Engineer: A lone tyrosine is the only aromatic residue at this site on SlyA, a transcriptional regulator from Mycobacteriaceae.

The target sequence is: MDIDGTATLGYLLTRTATSLRGKVAARLEPMGLSLPEYICMHILRTYPGMSNSELARQAMVTRQAMNAVLHRLEQEGLISRPENADHGRSLPARLTRRGTTQLEKAAEAVTAAENEVMEKLTADERRALKAMLAKCVPSQLP

The starting 66-residue minibinder is: SQSEWELFLIQRQFLLEVTWEAEDRGSPVADELAELFDEFQDALDAGDPERAREVYREFLRVLRGQ

Analyst: Every structure and binding outcome here comes from computation, with no experimental measurement behind it. That tyrosine, target Tyr11, meets the binder's first helix, while the target stretch from Arg57 to Gln64 meets its first two. I mark target residues as such; all others belong to the binder.

Engineer: With the starting design as the incumbent, is Gln2Glu + Glu23Ala + Asp24Gly a weaker or stronger partner?

Analyst: Far weaker, the prediction says. Gln2 rests on target Tyr11, Glu23 hydrogen-bonds to the backbone of target Arg63 and Gln64, and Asp24 forms salt bridges with target Arg57 and Arg63. The candidate cannot be placed reliably, perhaps because both of those acids are gone.

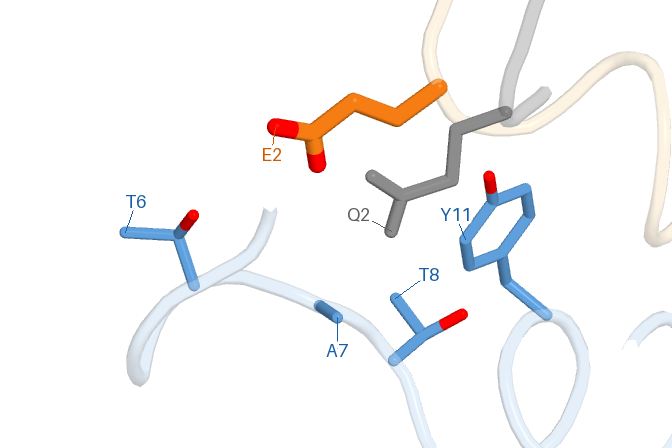
Gln2Glu overlaid on the incumbent's pose near target Ala7, Thr8 and Tyr11, with the old side chain gray, the new orange and the target blue. Each close-up shows one of several predicted models, with close polar atoms joined by dashes; the text follows the consensus of the predictions, so the two can differ.

Engineer: Would Glu6Asp + Glu23Lys + Gln41Met hold the target more firmly?

Analyst: No, far less firmly, as modelled. Glu6 hydrogen-bonds to target Thr8, and Gln41 lies against target Arg21. The new contacts are uncertain, but Lys23 would bring positive charge beside target Arg63 and cannot accept hydrogen bonds as glutamate does.

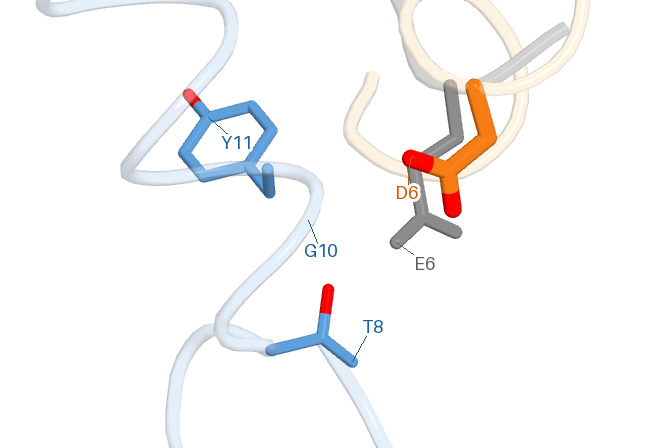
Glu6Asp with target Thr8, Gly10 and Tyr11.

Engineer: What does Trp5Ile + Glu6Asn + Glu35Phe do to the strength of the complex?

Analyst: It is predicted to weaken it. Trp5 spans target Tyr11, Thr14 and Arg15, whereas the smaller isoleucine misses the arginine. Asn6 loses the bond to target Thr8, and position 35 only grazes target Gln64 either way. Shorter reach at 5 and 6 may be the cost.

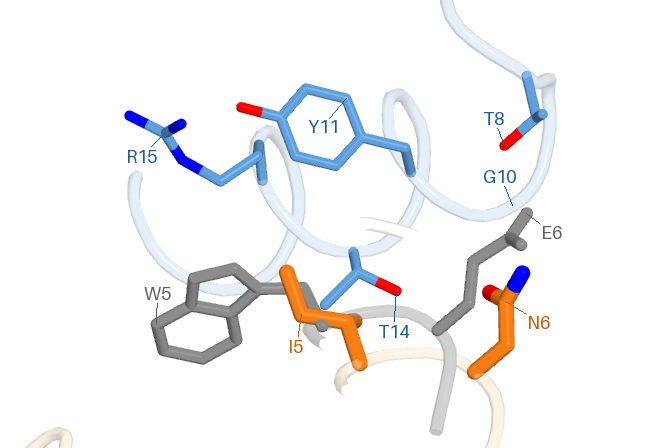
Trp5Ile + Glu6Asn with target Thr8, Tyr11, Thr14 and Arg15.

Engineer: Is Trp5Phe + Glu23Asp + Phe37Glu a weaker or stronger partner?

Analyst: Weaker, by prediction. Phe5 and Glu37 keep their predecessors' packing partners. Asp23 gains a salt bridge to target Arg63 but drops the backbone hydrogen bonds, while Asp24 loses its bridge to that arginine. This suggests that preserving charge at 23 may not be enough.

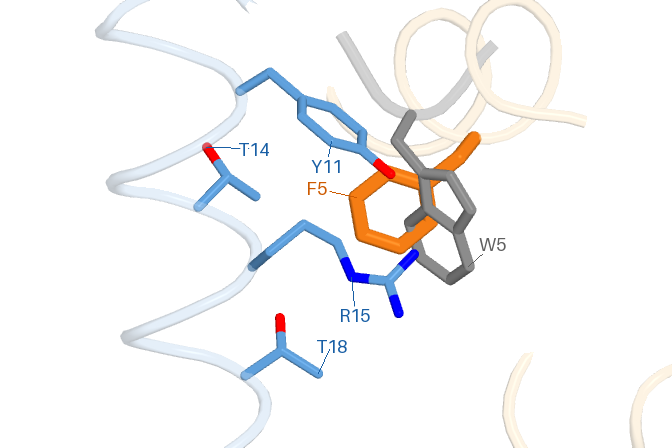
Trp5Phe with target Tyr11, Thr14, Arg15 and Thr18.

Engineer: With Glu6Leu + Asp38Ser + Asp45Ser, would the binder hold on more firmly?

Analyst: No, its expected grip is much looser. Leu6 cannot hydrogen-bond to target Thr8 and retains only target Gly10. Ser38 gives up marginal contacts, and Ser45 forfeits a salt bridge to target Arg21. The lost polar links probably both matter.

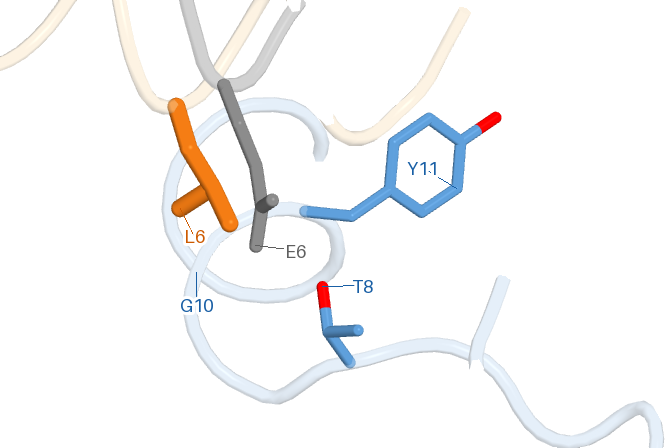
Glu6Leu with target Thr8, Gly10 and Tyr11.

Engineer: What does Leu9Phe + Asp31Ser + Gly47Glu do to the complex?

Analyst: It strengthens it in the prediction, and this candidate becomes the incumbent. Loop residue 47, previously without a steady partner, now forms a salt bridge with target Arg15. Ser31 hydrogen-bonds to target Gln64, where aspartate merely rested. Phe9, like leucine, just brushes target Thr14. The new polar links plausibly explain the gain, though neither is tested alone.

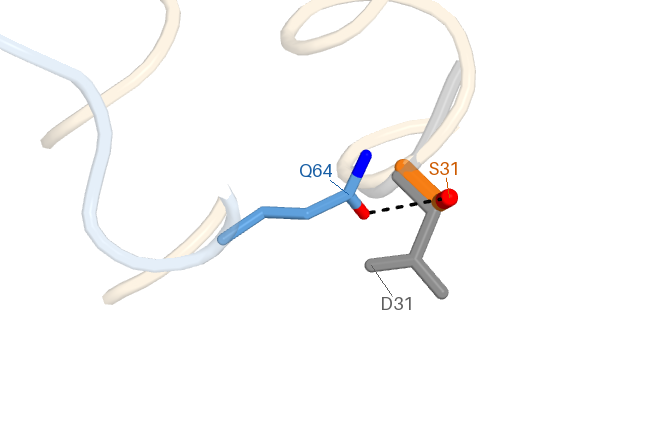
Asp31Ser with target Gln64.

Engineer: Against that incumbent, is Asp24Glu + Asp45Glu + Glu47Asp weaker or stronger?

Analyst: Much weaker, as computed, although every charge is conserved. Positions 45 and 47 keep their salt bridges, but the longer Glu24 loses those to target Arg57 and Arg63, and Gln41 leaves target Arg21. Length seems to matter at 24.

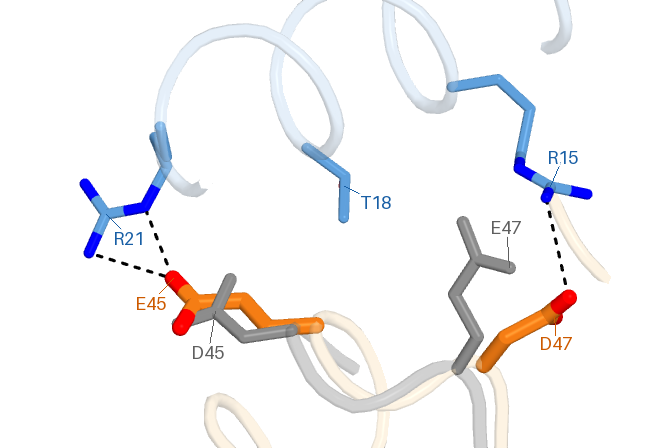
Asp45Glu + Glu47Asp with target Arg15, Thr18 and Arg21.

Engineer: Would Glu6Ala + Arg12Ala + Thr19Ser give a firmer hold?

Analyst: No, a far looser one is predicted. Ala6 loses the hydrogen bond to target Thr8, Ala12 loses one to the backbone of target Met60, and Ser19, lacking threonine's methyl, scarcely reaches target Thr62. A new bridge from Glu23 to target Arg63 apparently cannot compensate.

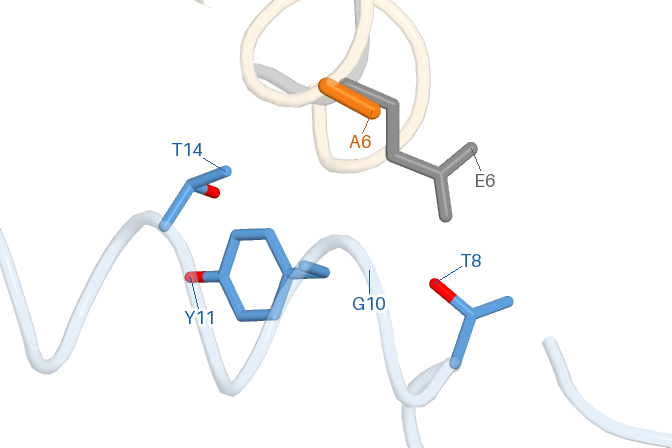
Glu6Ala with target Thr8, Gly10, Tyr11 and Thr14.

Engineer: How does Ser1Asp + Ala34Glu + Phe37Leu affect the complex?

Analyst: It greatly weakens the modelled complex. Position 1 has little contact to lose, and Glu34 actually adds hydrogen bonds to target Thr62 and the backbone of target Ala65. However, Leu37 largely loses the ring's contact with target Thr62, and Glu6 stops packing against target Tyr11. Lost packing, or the cost of burying an acid, may outweigh the added bonds.

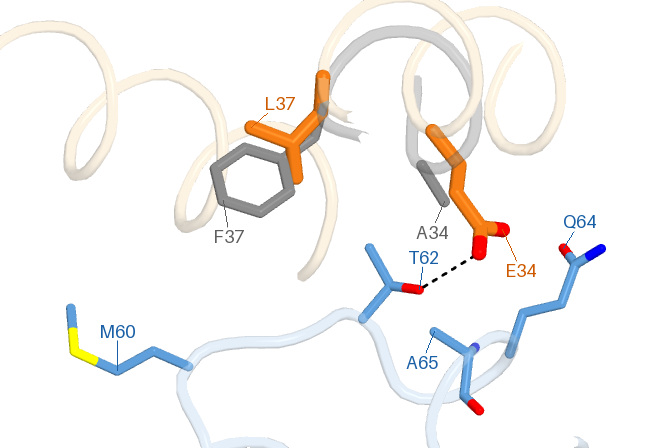
Ala34Glu + Phe37Leu with target Met60, Thr62, Gln64 and Ala65.

Engineer: Is Ser27Leu + Glu35Asp + Ala52Leu a weaker or stronger partner?

Analyst: Stronger, the prediction indicates, so all three substitutions join the incumbent. Asp35 hydrogen-bonds to target Gln64, which glutamate only skimmed. Trp5 trades packing for a hydrogen bond at target Thr14, and both it and Glu47 settle against target Thr18. Positions 27 and 52 have no steady target contact before or after, so any contribution from them is presumably indirect.

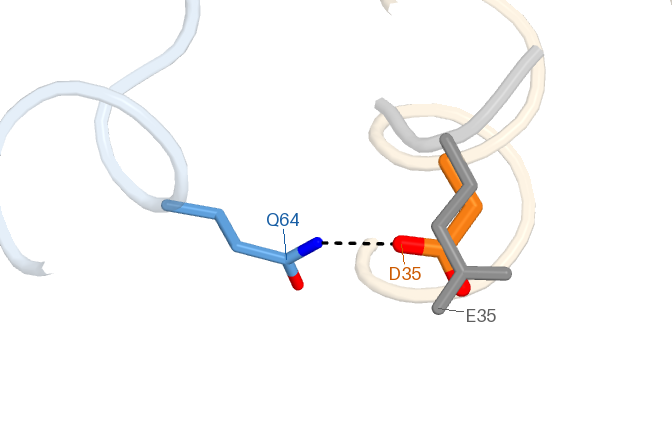
Glu35Asp with target Gln64.

Engineer: Would adding Asp35Pro + Leu44Val + Glu47Lys tighten the hold?

Analyst: No, it is expected to loosen sharply. Lys47 replaces the salt bridge to target Arg15 with like charges side by side. Pro35 loses the bond to target Gln64 and may disturb the second helix. Position 44 stays marginal beside target Thr18.

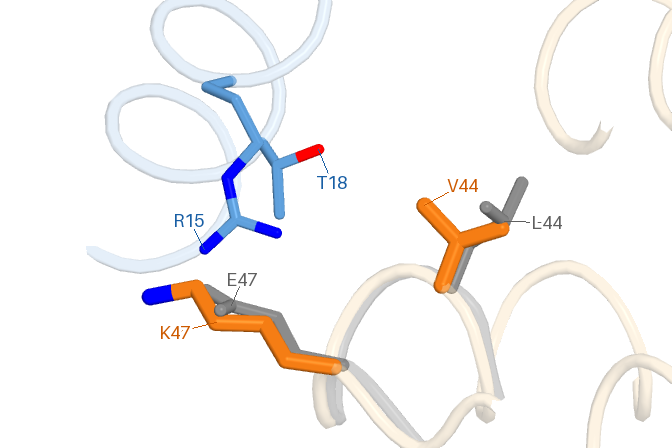
Glu47Lys + Leu44Val with target Arg15 and Thr18.

Engineer: What does Gln13Asn + Glu23Ser + Asp45Glu do to binding strength?

Analyst: It lowers the predicted strength greatly. Position 13 still just grazes target Met60, and Glu45 keeps the bridge to target Arg21. Ser23 loses the backbone bonds to target Arg63 and Gln64, making its short reach a likely cause, though Trp5 and Glu47 also leave target Thr18.

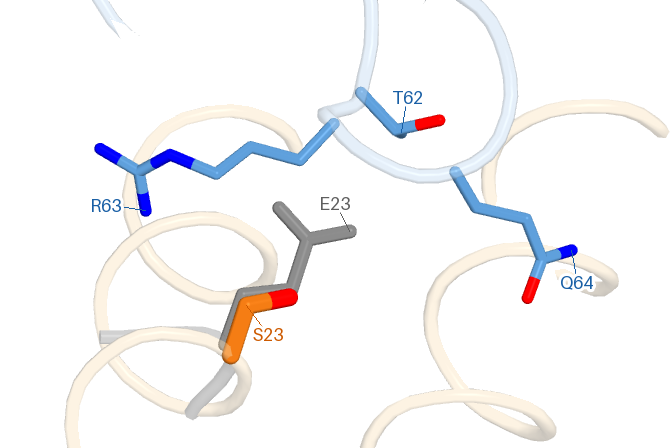
Glu23Ser with target Thr62, Arg63 and Gln64.

Engineer: Is Glu6Phe + Glu23Gln + Ala34Thr a weaker or stronger partner?

Analyst: Far weaker, as modelled, with no dependable arrangement to inspect. Phe6 cannot reproduce the bond to target Thr8, Gln23 removes a charge beside target Arg63, and Thr34 adds bulk where alanine fits against target Thr62 and Gln64. Any of these could contribute.

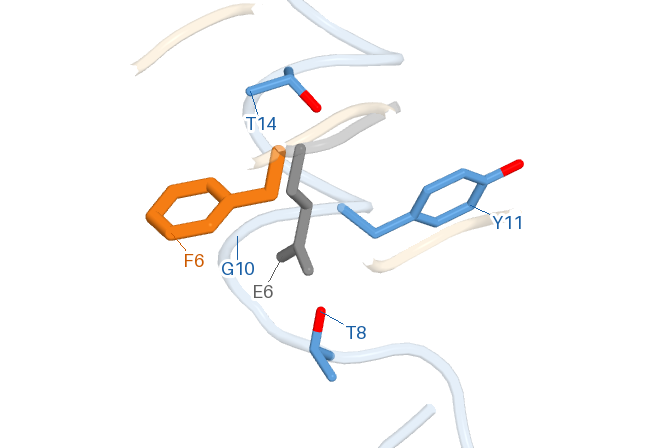
Glu6Phe with target Thr8, Gly10, Tyr11 and Thr14.

Engineer: Would Leu16Val + Ala34Gly + Asp35Glu hold on more firmly?

Analyst: No, much less firmly, by computation. Leu16 covers target Met60, Val61 and Thr62, while valine reaches only the middle one. Gly34 lacks the methyl that meets target Thr62 and Gln64, and Glu35 loses its position's hydrogen bond. Together they seem to loosen the fit around this target loop.

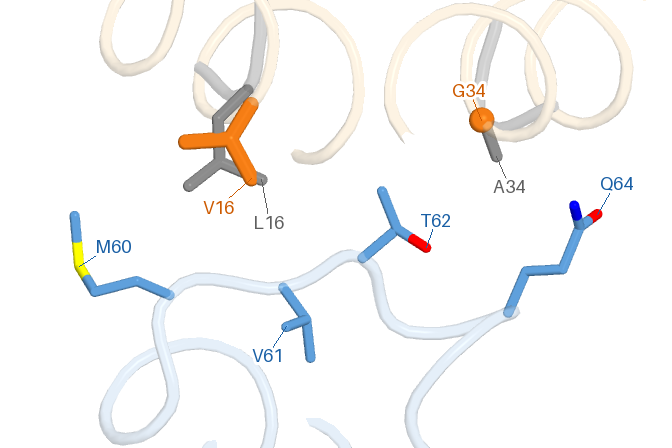
Leu16Val + Ala34Gly with target Met60, Val61, Thr62 and Gln64.

Engineer: What does Glu23Lys + Gln41Ala + Glu47Ser do to the complex?

Analyst: It is predicted to weaken it severely. No trustworthy placement emerges, but the replaced residues engage target Arg63, Arg21 and Arg15 respectively. Losing two acids and adding a lysine probably suits this arginine-rich surface poorly.

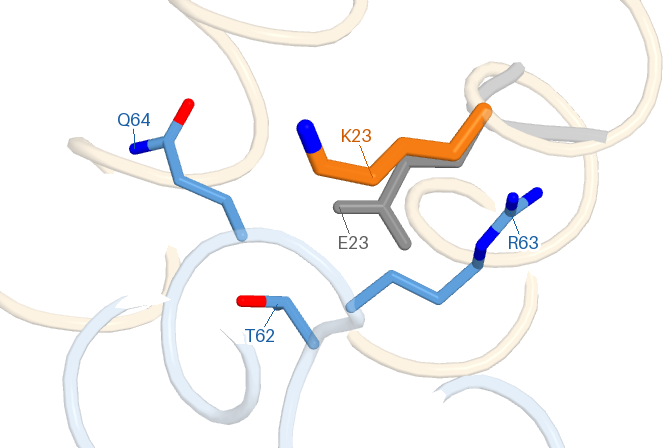
Glu23Lys overlaid on the incumbent's pose near target Thr62, Arg63 and Gln64.

Engineer: Is Asp24Thr + Ala34Met + Asp45Glu a weaker or stronger partner?

Analyst: Far weaker in the prediction, and its contacts are unresolved. Neutral Thr24 cannot keep the salt bridges to target Arg57 and Arg63, and Met34 may crowd target Thr62 and Gln64. Glu45 retains its bridge in other candidates, though it appears only in losing ones.

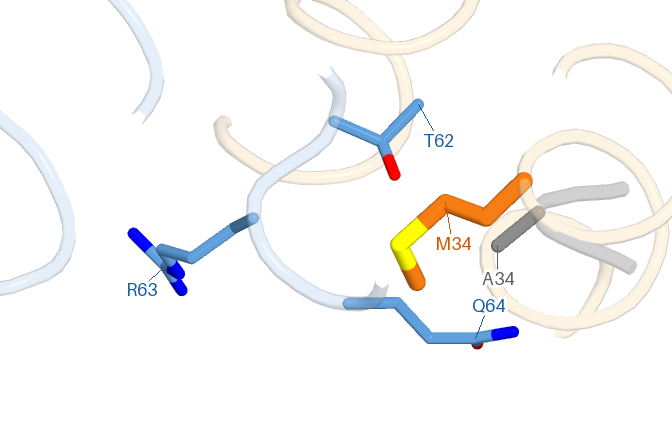
Ala34Met with target Thr62, Arg63 and Gln64.

Engineer: Which design comes out best overall?

Analyst: The one carrying Leu9Phe + Ser27Leu + Asp31Ser + Glu35Asp + Gly47Glu + Ala52Leu. It is predicted to bind far better than the start, with a confidently modelled interface.

Its sequence is: SQSEWELFFIQRQFLLEVTWEAEDRGLPVASELADLFDEFQDALDAEDPERLREVYREFLRVLRGQ

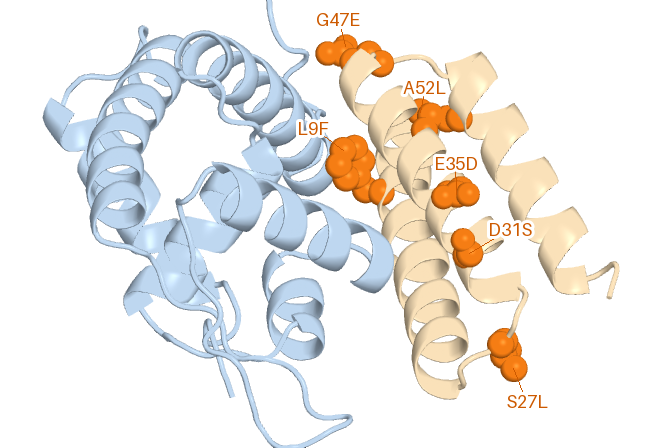
The whole final complex, with the target pale blue, the binder pale orange and the side chains that differ from the start as orange spheres.

Engineer: So what does this target want from a binder?

Analyst: The predictions favor acids facing its arginines: Asp24 for target Arg57 and Arg63, Asp45 for target Arg21, and Glu47 for target Arg15. They favor glutamate's reach at 6, for target Thr8, and at 23, for the backbone of target Arg63 and Gln64. Short polar Ser31 and Asp35 suit that same glutamine.

For packing, they favor Trp5 along the target helix bearing Tyr11, with Leu16, Thr19, Trp20, a small Ala34 and an aromatic Phe37 around target Met60 to Thr62, where Arg12 adds a backbone bond. They disfavor lysine at 23 or 47, changing the length or charge of the acids at 6, 23 and 24, trimming the packing residues, and resizing Ala34. Since the substitutions all come in groups, each single-position preference remains an inference.